# Designing a minibinder against a bacterial phosphoglycolate phosphatase

A tyrosine lies on a helix at the surface of this bacterial phosphoglycolate phosphatase, beside a second helix that mixes hydrophobic and charged side chains. A 63-residue, three-helix minibinder was modelled against this site. All structures and binding effects described here came from computer prediction, not bench experiments.

Target sequence: MFMQDINTFLFDLDGTLVDSVPDLAKALNLMLSDYNLPTYEEAKVRHWVGNGARVLVERGLSGNTKINHAFNQVEVDIALDKFLFCYRTLETKSTVLYDGVAATLKTLKAHGCTLALVTNKPSEFIEPILTSFSLLPLFSITIGGDTLLEKKPSPLPLMHACEKLGVLPSECVMVGDSKNDILAAKAANIKSIGLTYGYNYGESIATYQPDWVFDSFSDILSLRA

Starting binder: MTREELKELMMEMFKILNGGNPSDASIEFMERDLASNPSDEELIRIFKILLKRLEEKFKEENQ

A model of the two together, with the target as the first chain:
Amino acid sequence: MFMQDINTFLFDLDGTLVDSVPDLAKALNLMLSDYNLPTYEEAKVRHWVGNGARVLVERGLSGNTKINHAFNQVEVDIALDKFLFCYRTLETKSTVLYDGVAATLKTLKAHGCTLALVTNKPSEFIEPILTSFSLLPLFSITIGGDTLLEKKPSPLPLMHACEKLGVLPSECVMVGDSKNDILAAKAANIKSIGLTYGYNYGESIATYQPDWVFDSFSDILSLRA
Amino acid sequence: MTREELKELMMEMFKILNGGNPSDASIEFMERDLASNPSDEELIRIFKILLKRLEEKFKEENQ
């Protein structure tokens, strides 16, 4: 157990810090409706989130997690632009923090920990969301799905965060709610915390064997006793 | 250039990207975007998407 050596916490955004699915589903359904395509209940869209906006749009165009739509890449580009426009217009009004997130982040910061955000969400949405919850100043670095050539479950975003912060992978923990977070952490040789309350494609996060599994965000403070 | 002239150009760009003879479904997709009374900003964003894809297509043809 290396609790005393962990000084850097890397966080996912959607499903970890915030529940953004209500706004994502609304934006997706607005885009689908504009093309006179079927729309989907929020519960179904929740299973499609986590692999970036383009993948979410393609799943929406397909009507399931497996991408099988007949749209060509130019058509997907145009649909993605419409989705992003719809999502910007919604201004994340239906996005909320999970219980305990703000207090826990402030406590970690007060303990001298470094906080980083690593999300597959497009980078343009990170600062507005964090600002709306007064959390932006707590984060030393934010990495979006389009910041680098690869996104989670590639280890690249986590390794990039470590390099920019001047920390070793052994000093870090990745905190997330989906297999993308756990798999990226394993590939980067970073310890991982899996949170059970987010969205992981209908599977238990424990299946991916994170180093810790917690039901509440505030439980991560137990690592800094 | 008028808005209608721009829309006509954009349909031509789209057709080129679809090998000059897009399916009826592809044409209908593009016509839906152009007929939805998009804002100037929306038209320009779509135009930039088409232009970027054409640039990529021409670079591939030169390789």
């Amino acid at each position: 157990m290396f609790m005393q050596d962990i000084n850097t916490f890397l966080f996912d955004l959607d499903g970890t810090l915030v529940d953004s699915v209500p706004d994502l589903a609304k934006a997706l359904n607005l885009m689908l409706s504009d093309y006179n395509l079927p729309t989907y209940e929020e519960a179904k869209v929740r299973h499609w989130v986590g692999n970036g906006a383009r993948v979410l749009v393609e799943r929406g165009l397909s009507g399931n997690t497996k991408i099988n739509h007949a749209f060509n890449q130019v058509e997907v580009d145009i649909a993605l632009d419409k989705f992003l426009f719809c999502y910007r217009t919604l201004e994340t009004k239906s996005t909320v923090l999970y219980d305990g997130v703000a207090a826990t982040l402030k406590t970690l910061k007060a303990h001298g920990c470094t906080l980083a955000l690593v999300t597959n969400k497009p980078s343009e949405f990170i600062e507005p969301i964090l600002t709306s919850f007064s959390l932006l100043p707590l984060f030393s670095i934010t990495i979006g799905g389009d910041t680098l050539l690869e996104k989670k479950p590639s280890p690249l975003p986590l390794m990039h965060a470590c390099e920019k912060l001047g920390v070793l992978p052994s000093e870090c923990v990745m905190v997330g709610d989906s297999k993308n977070d756990i798999l990226a952490a394993k590939a980067a040789n970073i310890k991982s915390i899996g949170l059970t309350y987010g969205y992981n494609y209908g599977e238990s996060i424990a299946t991916y064997q994170p180093d810790w599994v917690f039901d509440s965000f505030s439980d991560i403070l137990s690592l800094r006793a | 250039m008028t808005r209608e002239e721009l829309k006509e150009l954009m349909m031509e760009m789209f057709k080129i990207l679809n090998g000059g003879n897009p399916s009826d479904a592809s044409i209908e997709f593009m016509e839906r975007d152009l007929a939805s009374n998009p804002s100037d900003e929306e038209l320009i964003r779509i135009f930039k998407i088409l232009l970027k894809r054409l640039e990529e297509k021409f670079k591939e043809e030169n390789q």

The tyrosine is target Y35, and the neighboring helix carries target V74, E75, D77, I78, D81 and K82. Every substitution was made in the binder and judged against the current lead, initially the starting design.

1. The first variant combined S26->N, D33->Y and R45->K. S26 had hydrogen-bonded to target E75, D33 had engaged target Y35 and K82, and R45 had formed a salt bridge with target D81. Predicted binding was much weaker. N26 and K45 kept their predecessors' interactions, while Y33 traded its polar bonds for contact with target I78. Binder I49 also lost target I78 and D81, but no single cause stood out.

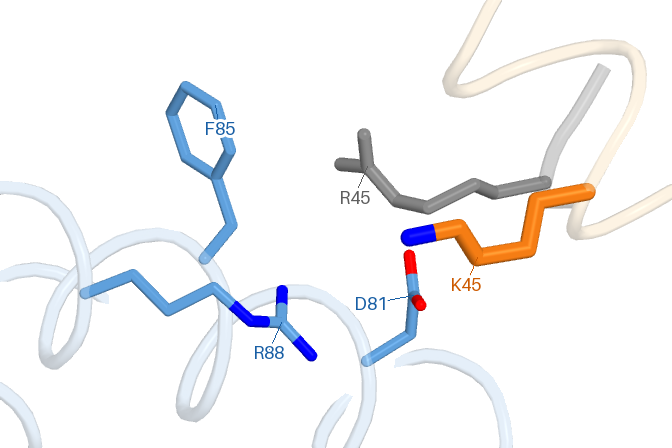
R45->K near target D81, F85 and R88, with the old side chain gray, the new one orange and target residues blue. Each close-up shows one of several predicted models, with close polar atoms joined by dashes; the description keeps to bonds found in a majority of the models.

2. F14->K, R32->Y and R45->N replaced residues that had met target V74 and E75, Y35, and D81, respectively. Computed binding went down sharply, and the binder could not be placed reliably. Losing both a hydrophobic contact and a salt bridge may have been responsible.

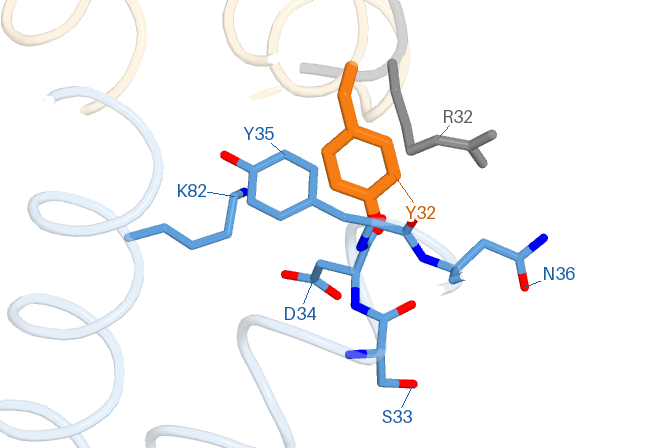
R32->Y, overlaid on the lead's pose, near target D34, Y35 and N36.

3. F14->E and R45->L changed the ring lying against target V74 and E75 and the partner of target D81. The variant was predicted to bind worse. The binder adopted a different pose, with L45 against target M159, E163 and P169, and E14 making no lasting contact. Plausibly, a carboxylate suited the acidic E75 poorly, and leucine could not pair with D81.

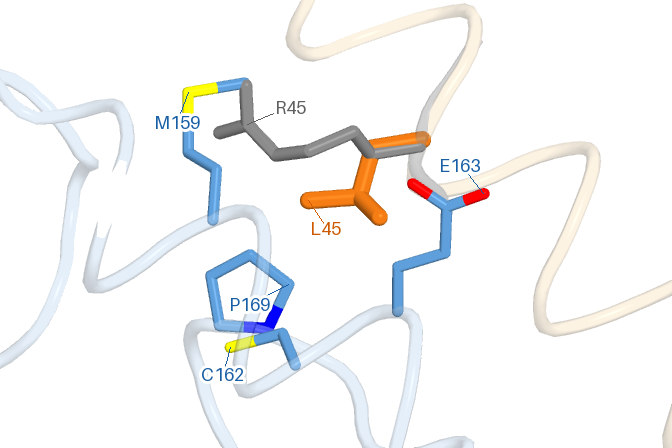
R45->L near target M159, E163 and P169, with the old binder overlaid on the new pose.

4. Next came R32->I, D33->L and R53->N. R32 and D33 had both rested on target Y35, while R53 had paired with target D77 close to the positive target R54. Predicted binding was essentially unchanged. I32 and L33 still covered Y35, and N53 hydrogen-bonded to D77. Added packing and relief of repulsion may have offset the lost salt bridges.

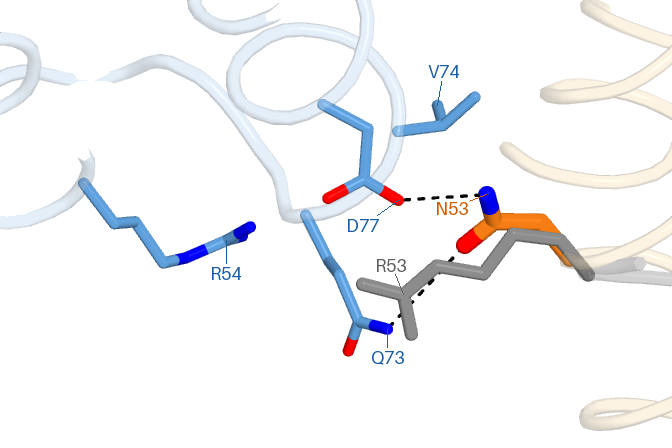
R53->N among target R54, Q73, V74 and D77.

5. L17->Y enlarged a residue touching target V74, and D33->Y replaced the partner of target Y35 and K82. Computed binding held roughly steady. Y17 reached target N72 as well as V74, and Y33 lay on target I78. Since Y33 was tolerated here, it probably did not explain variant 1 by itself.

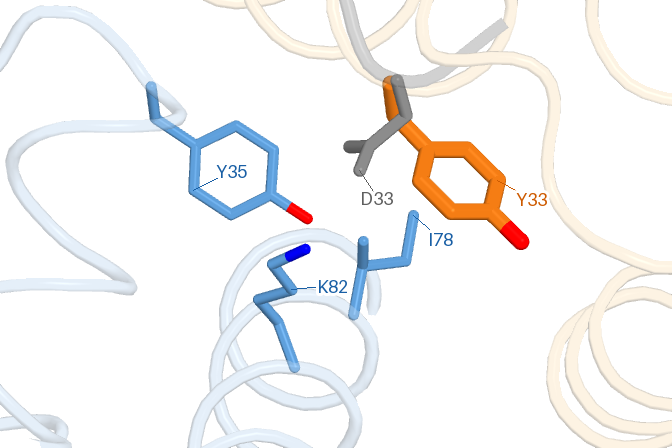
D33->Y beside target Y35, I78 and K82.

6. F14->H and R45->L revisited the contacts with target V74, E75 and D81. The pair was predicted to destabilize the complex severely, and no dependable arrangement emerged. Histidine is smaller and more polar than phenylalanine, but its effect could not be separated from removing the charge at 45.

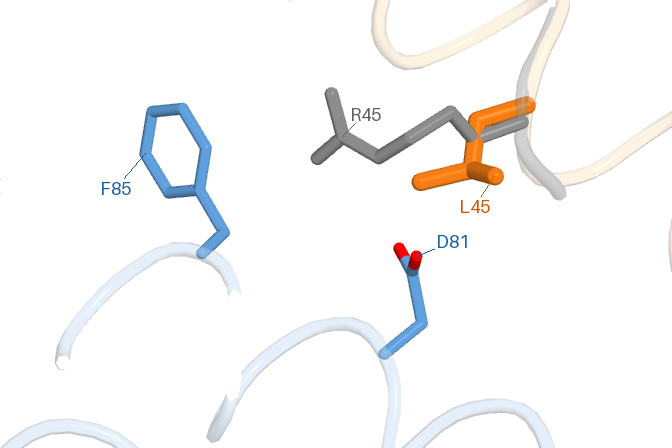
R45->L, overlaid on the lead's pose, near target D81 and F85.

7. This variant carried F29->M, I49->A and L50->Q. F29 had nestled among target Y35, F71, E75 and I78, I49 had covered target D77, I78 and D81, and L50 had grazed target V74. It was predicted to bind far worse, with its position uncertain. The substitutions probably stripped too much hydrophobic surface from the interface.

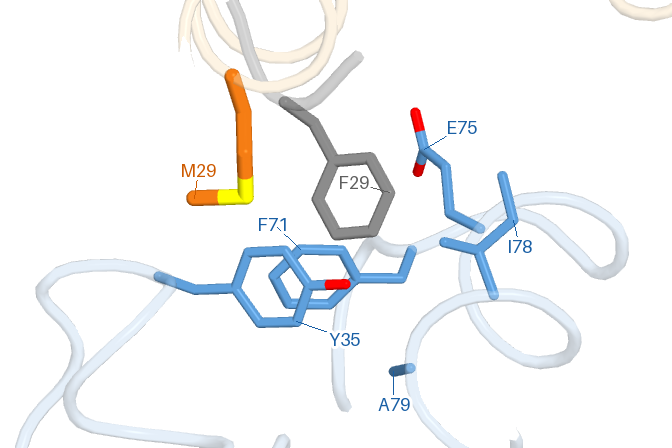
F29->M, overlaid on the lead's pose, among target Y35, F71, E75 and I78.

8. L17->T, D33->T and R53->A altered contacts with target V74, with Y35 and K82, and with Q73, V74 and D77, respectively. Predicted binding stayed about level. T33 kept a hydrogen bond to Y35, while T17 and A53 only brushed V74. As in variant 4, the salt bridges from 33 and 53 appeared dispensable.

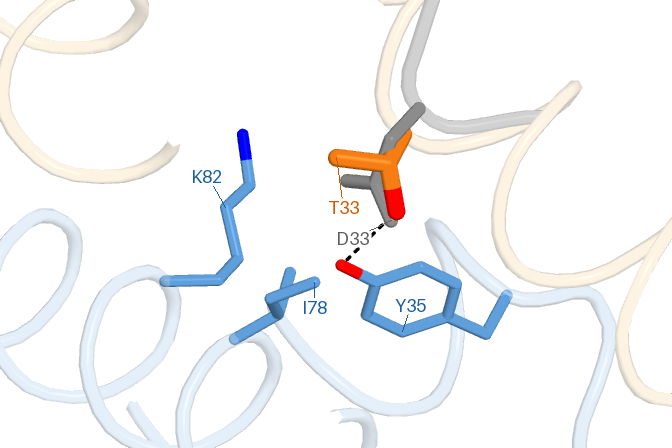
D33->T beside target Y35, I78 and K82.

9. F29->H, E42->K and R45->H changed the ring between target Y35 and I78, a residue without a regular target partner, and the salt bridge to target D81. Computed binding went down. H29 kept target F71 and hydrogen-bonded to E75 but lost Y35 and I78. H45 hydrogen-bonded to D81, and K42 skimmed target F85. The new hydrogen bonds seemed poor substitutes for broad packing and a charge pair.

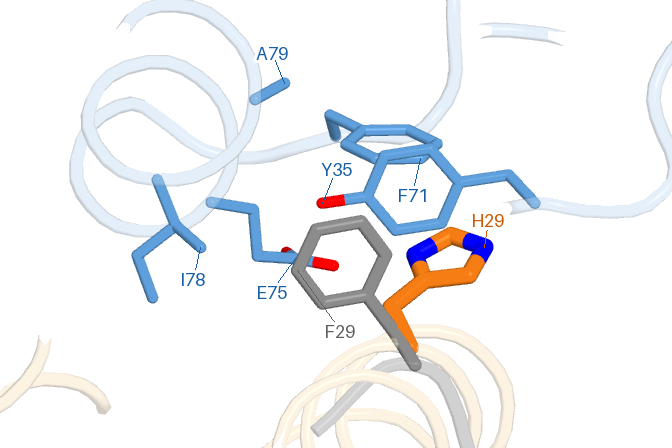
F29->H among target Y35, F71, E75 and I78.

10. F29->L, R32->K and R45->T replaced two residues lying on target Y35 and the arginine facing target D81. Predicted binding was far weaker, and the prediction settled on no clear placement. Leucine lacks phenylalanine's flat face and threonine lacks arginine's reach and charge, so either could have contributed.

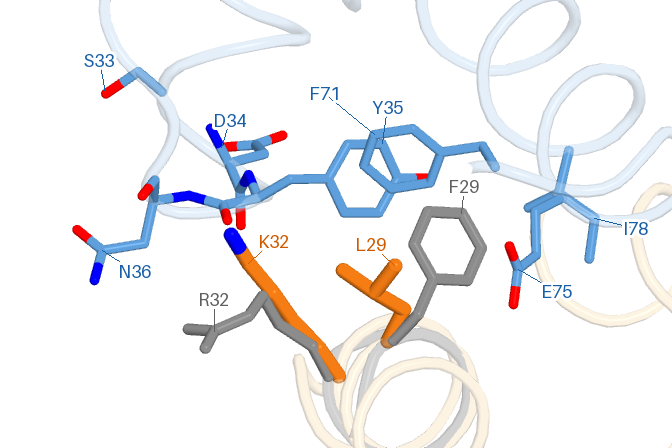
F29->L and R32->K, overlaid on the lead's pose, near target Y35, N36, F71 and I78.

11. F14->G, D33->E and I49->M altered contacts with target V74 and E75, with Y35 and K82, and with D77, I78 and D81. The set was predicted to destabilize the complex. G14 scarcely reached target N72, E33 kept the Y35 hydrogen bond, and M49 shifted toward V74. Binder N18 lost its hydrogen bond to N72. Removing the ring at 14 may have let the binder slip.

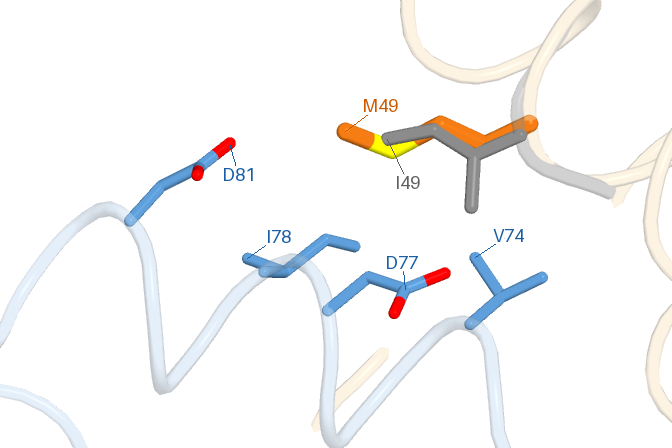
I49->M near target V74, D77, I78 and D81, with the old binder overlaid on the new pose.

12. F29->D and L50->F replaced the ring among target Y35, F71, E75 and I78 and a leucine at the edge of target V74. Computed binding fell steeply, leaving no trustworthy pose. Aspartate would put a negative charge in a largely hydrophobic hollow beside E75, though crowding by F50 was also possible.

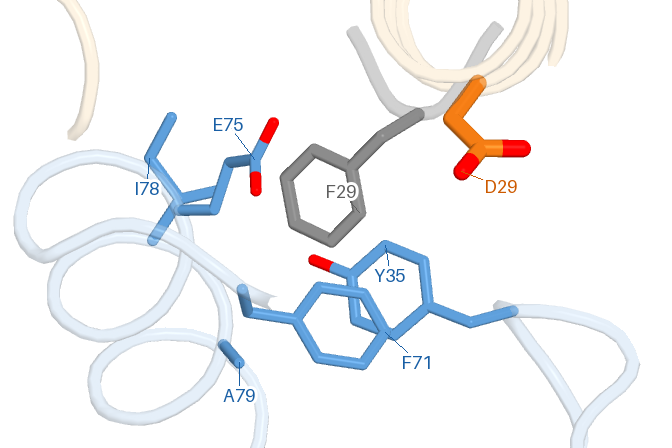
F29->D, overlaid on the lead's pose, among target Y35, F71, E75 and I78.

13. S26->Q, E28->Q and R53->Y came together. S26 had bonded to target E75, E28 had no consistent target contact, and R53 had paired with target D77 near R54. The variant was predicted to bind better and became the current lead. Y53 lay across target Q73, V74 and D77, hydrogen-bonding to the Q73 backbone and to D77, while binder K52 gained a salt bridge with D77. Q26 made only glancing contact and Q28 still had no regular partner. Tyrosine, neutral beside R54, was the likeliest contributor, although it was not tested alone.

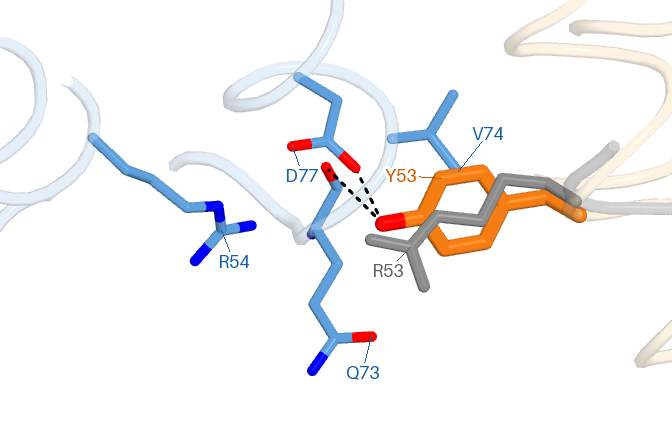
R53->Y among target R54, Q73, V74 and D77.

14. F29->Y added a hydroxyl to the ring among target Y35, F71, E75 and I78, and Y53->S shortened the partner of target Q73, V74 and D77. Predicted binding was much weaker. Y29 gained target L37 but lost E75 and I78, S53 kept only V74, and binder K52 lost its salt bridge. The hydroxyl may have displaced the ring, compounding the losses around D77.

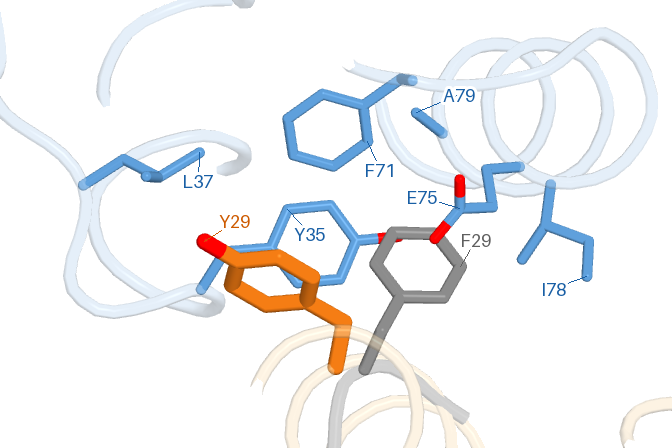
F29->Y among target Y35, L37, F71, E75 and I78.

15. Q28->K, D33->Y and Y53->K changed a residue with no stable target contact, the partner of target Y35 and K82, and the ring over target Q73, V74 and D77. The variant was predicted to bind far worse and could not be positioned with confidence. Lysine removed the ring and returned a positive charge near target R54, which may account for part of the drop.

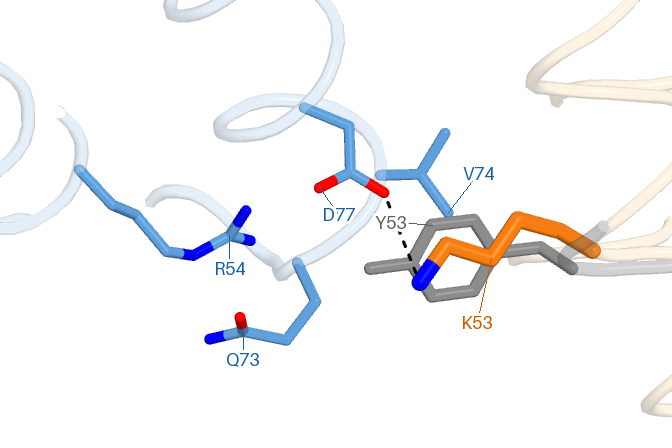
Y53->K, overlaid on the lead's pose, near target R54, Q73, V74 and D77.

16. R3->K changed a residue that did not steadily touch the target, and I46->T one that rested on target I78. Together they were predicted to stabilize the complex, and this variant became the current lead. K3 still had no regular partner, and T46 kept I78. Elsewhere, binder D33 gained contact with target I78, binder S36 hydrogen-bonded to target K82, and binder I49 regained target D81. The smaller threonine perhaps let the helices settle closer, but neither substitution was isolated.

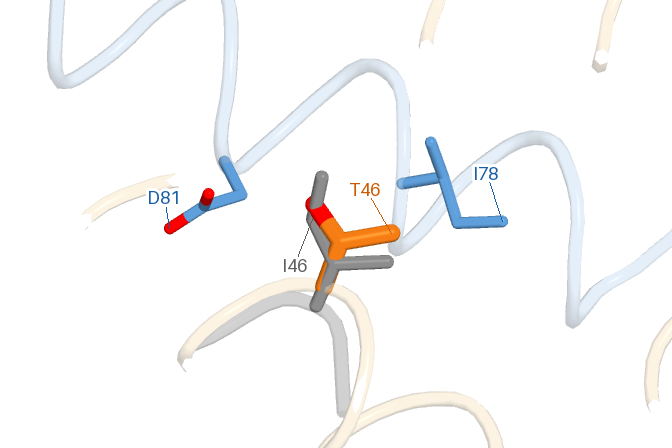
I46->T beside target I78 and D81.

Variant 16 was the best overall, carrying R3->K, S26->Q, E28->Q, I46->T and R53->Y. Its predicted binding was far stronger than that of the starting design, and its interface was modelled with confidence.

Final binder: MTKEELKELMMEMFKILNGGNPSDAQIQFMERDLASNPSDEELIRTFKILLKYLEEKFKEENQ

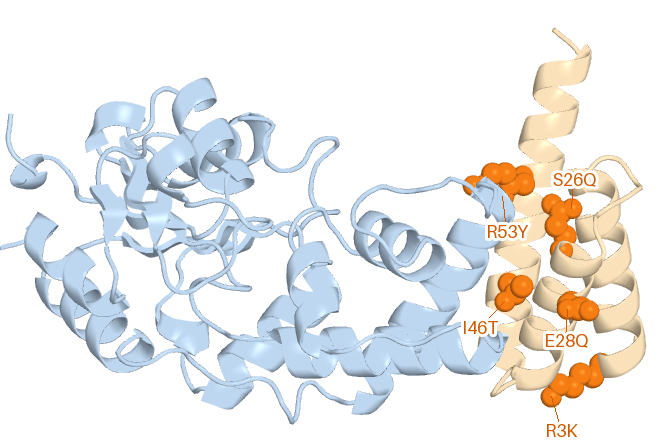
The final complex, with the target pale blue, the binder pale orange and side chains that differ from the start as orange spheres.

The predictions favored phenylalanine at binder 29, among target Y35, F71, E75 and I78, phenylalanine at 14 against target V74 and E75, and arginine at 45 facing target D81. Every variant that replaced one of these fared worse, as did both that replaced I49 over target I78, although other substitutions always came along. They also favored tyrosine at 53, combining packing with hydrogen bonds to target Q73 and D77, and accommodated a small threonine at 46. Positions 17, 32 and 33 accepted varied side chains in some combinations. On this computed evidence, a design should avoid charged or smaller residues at 14 and 29, an added hydroxyl at 29, shorter or neutral residues at 45, and probably a positive charge at 53 beside target R54.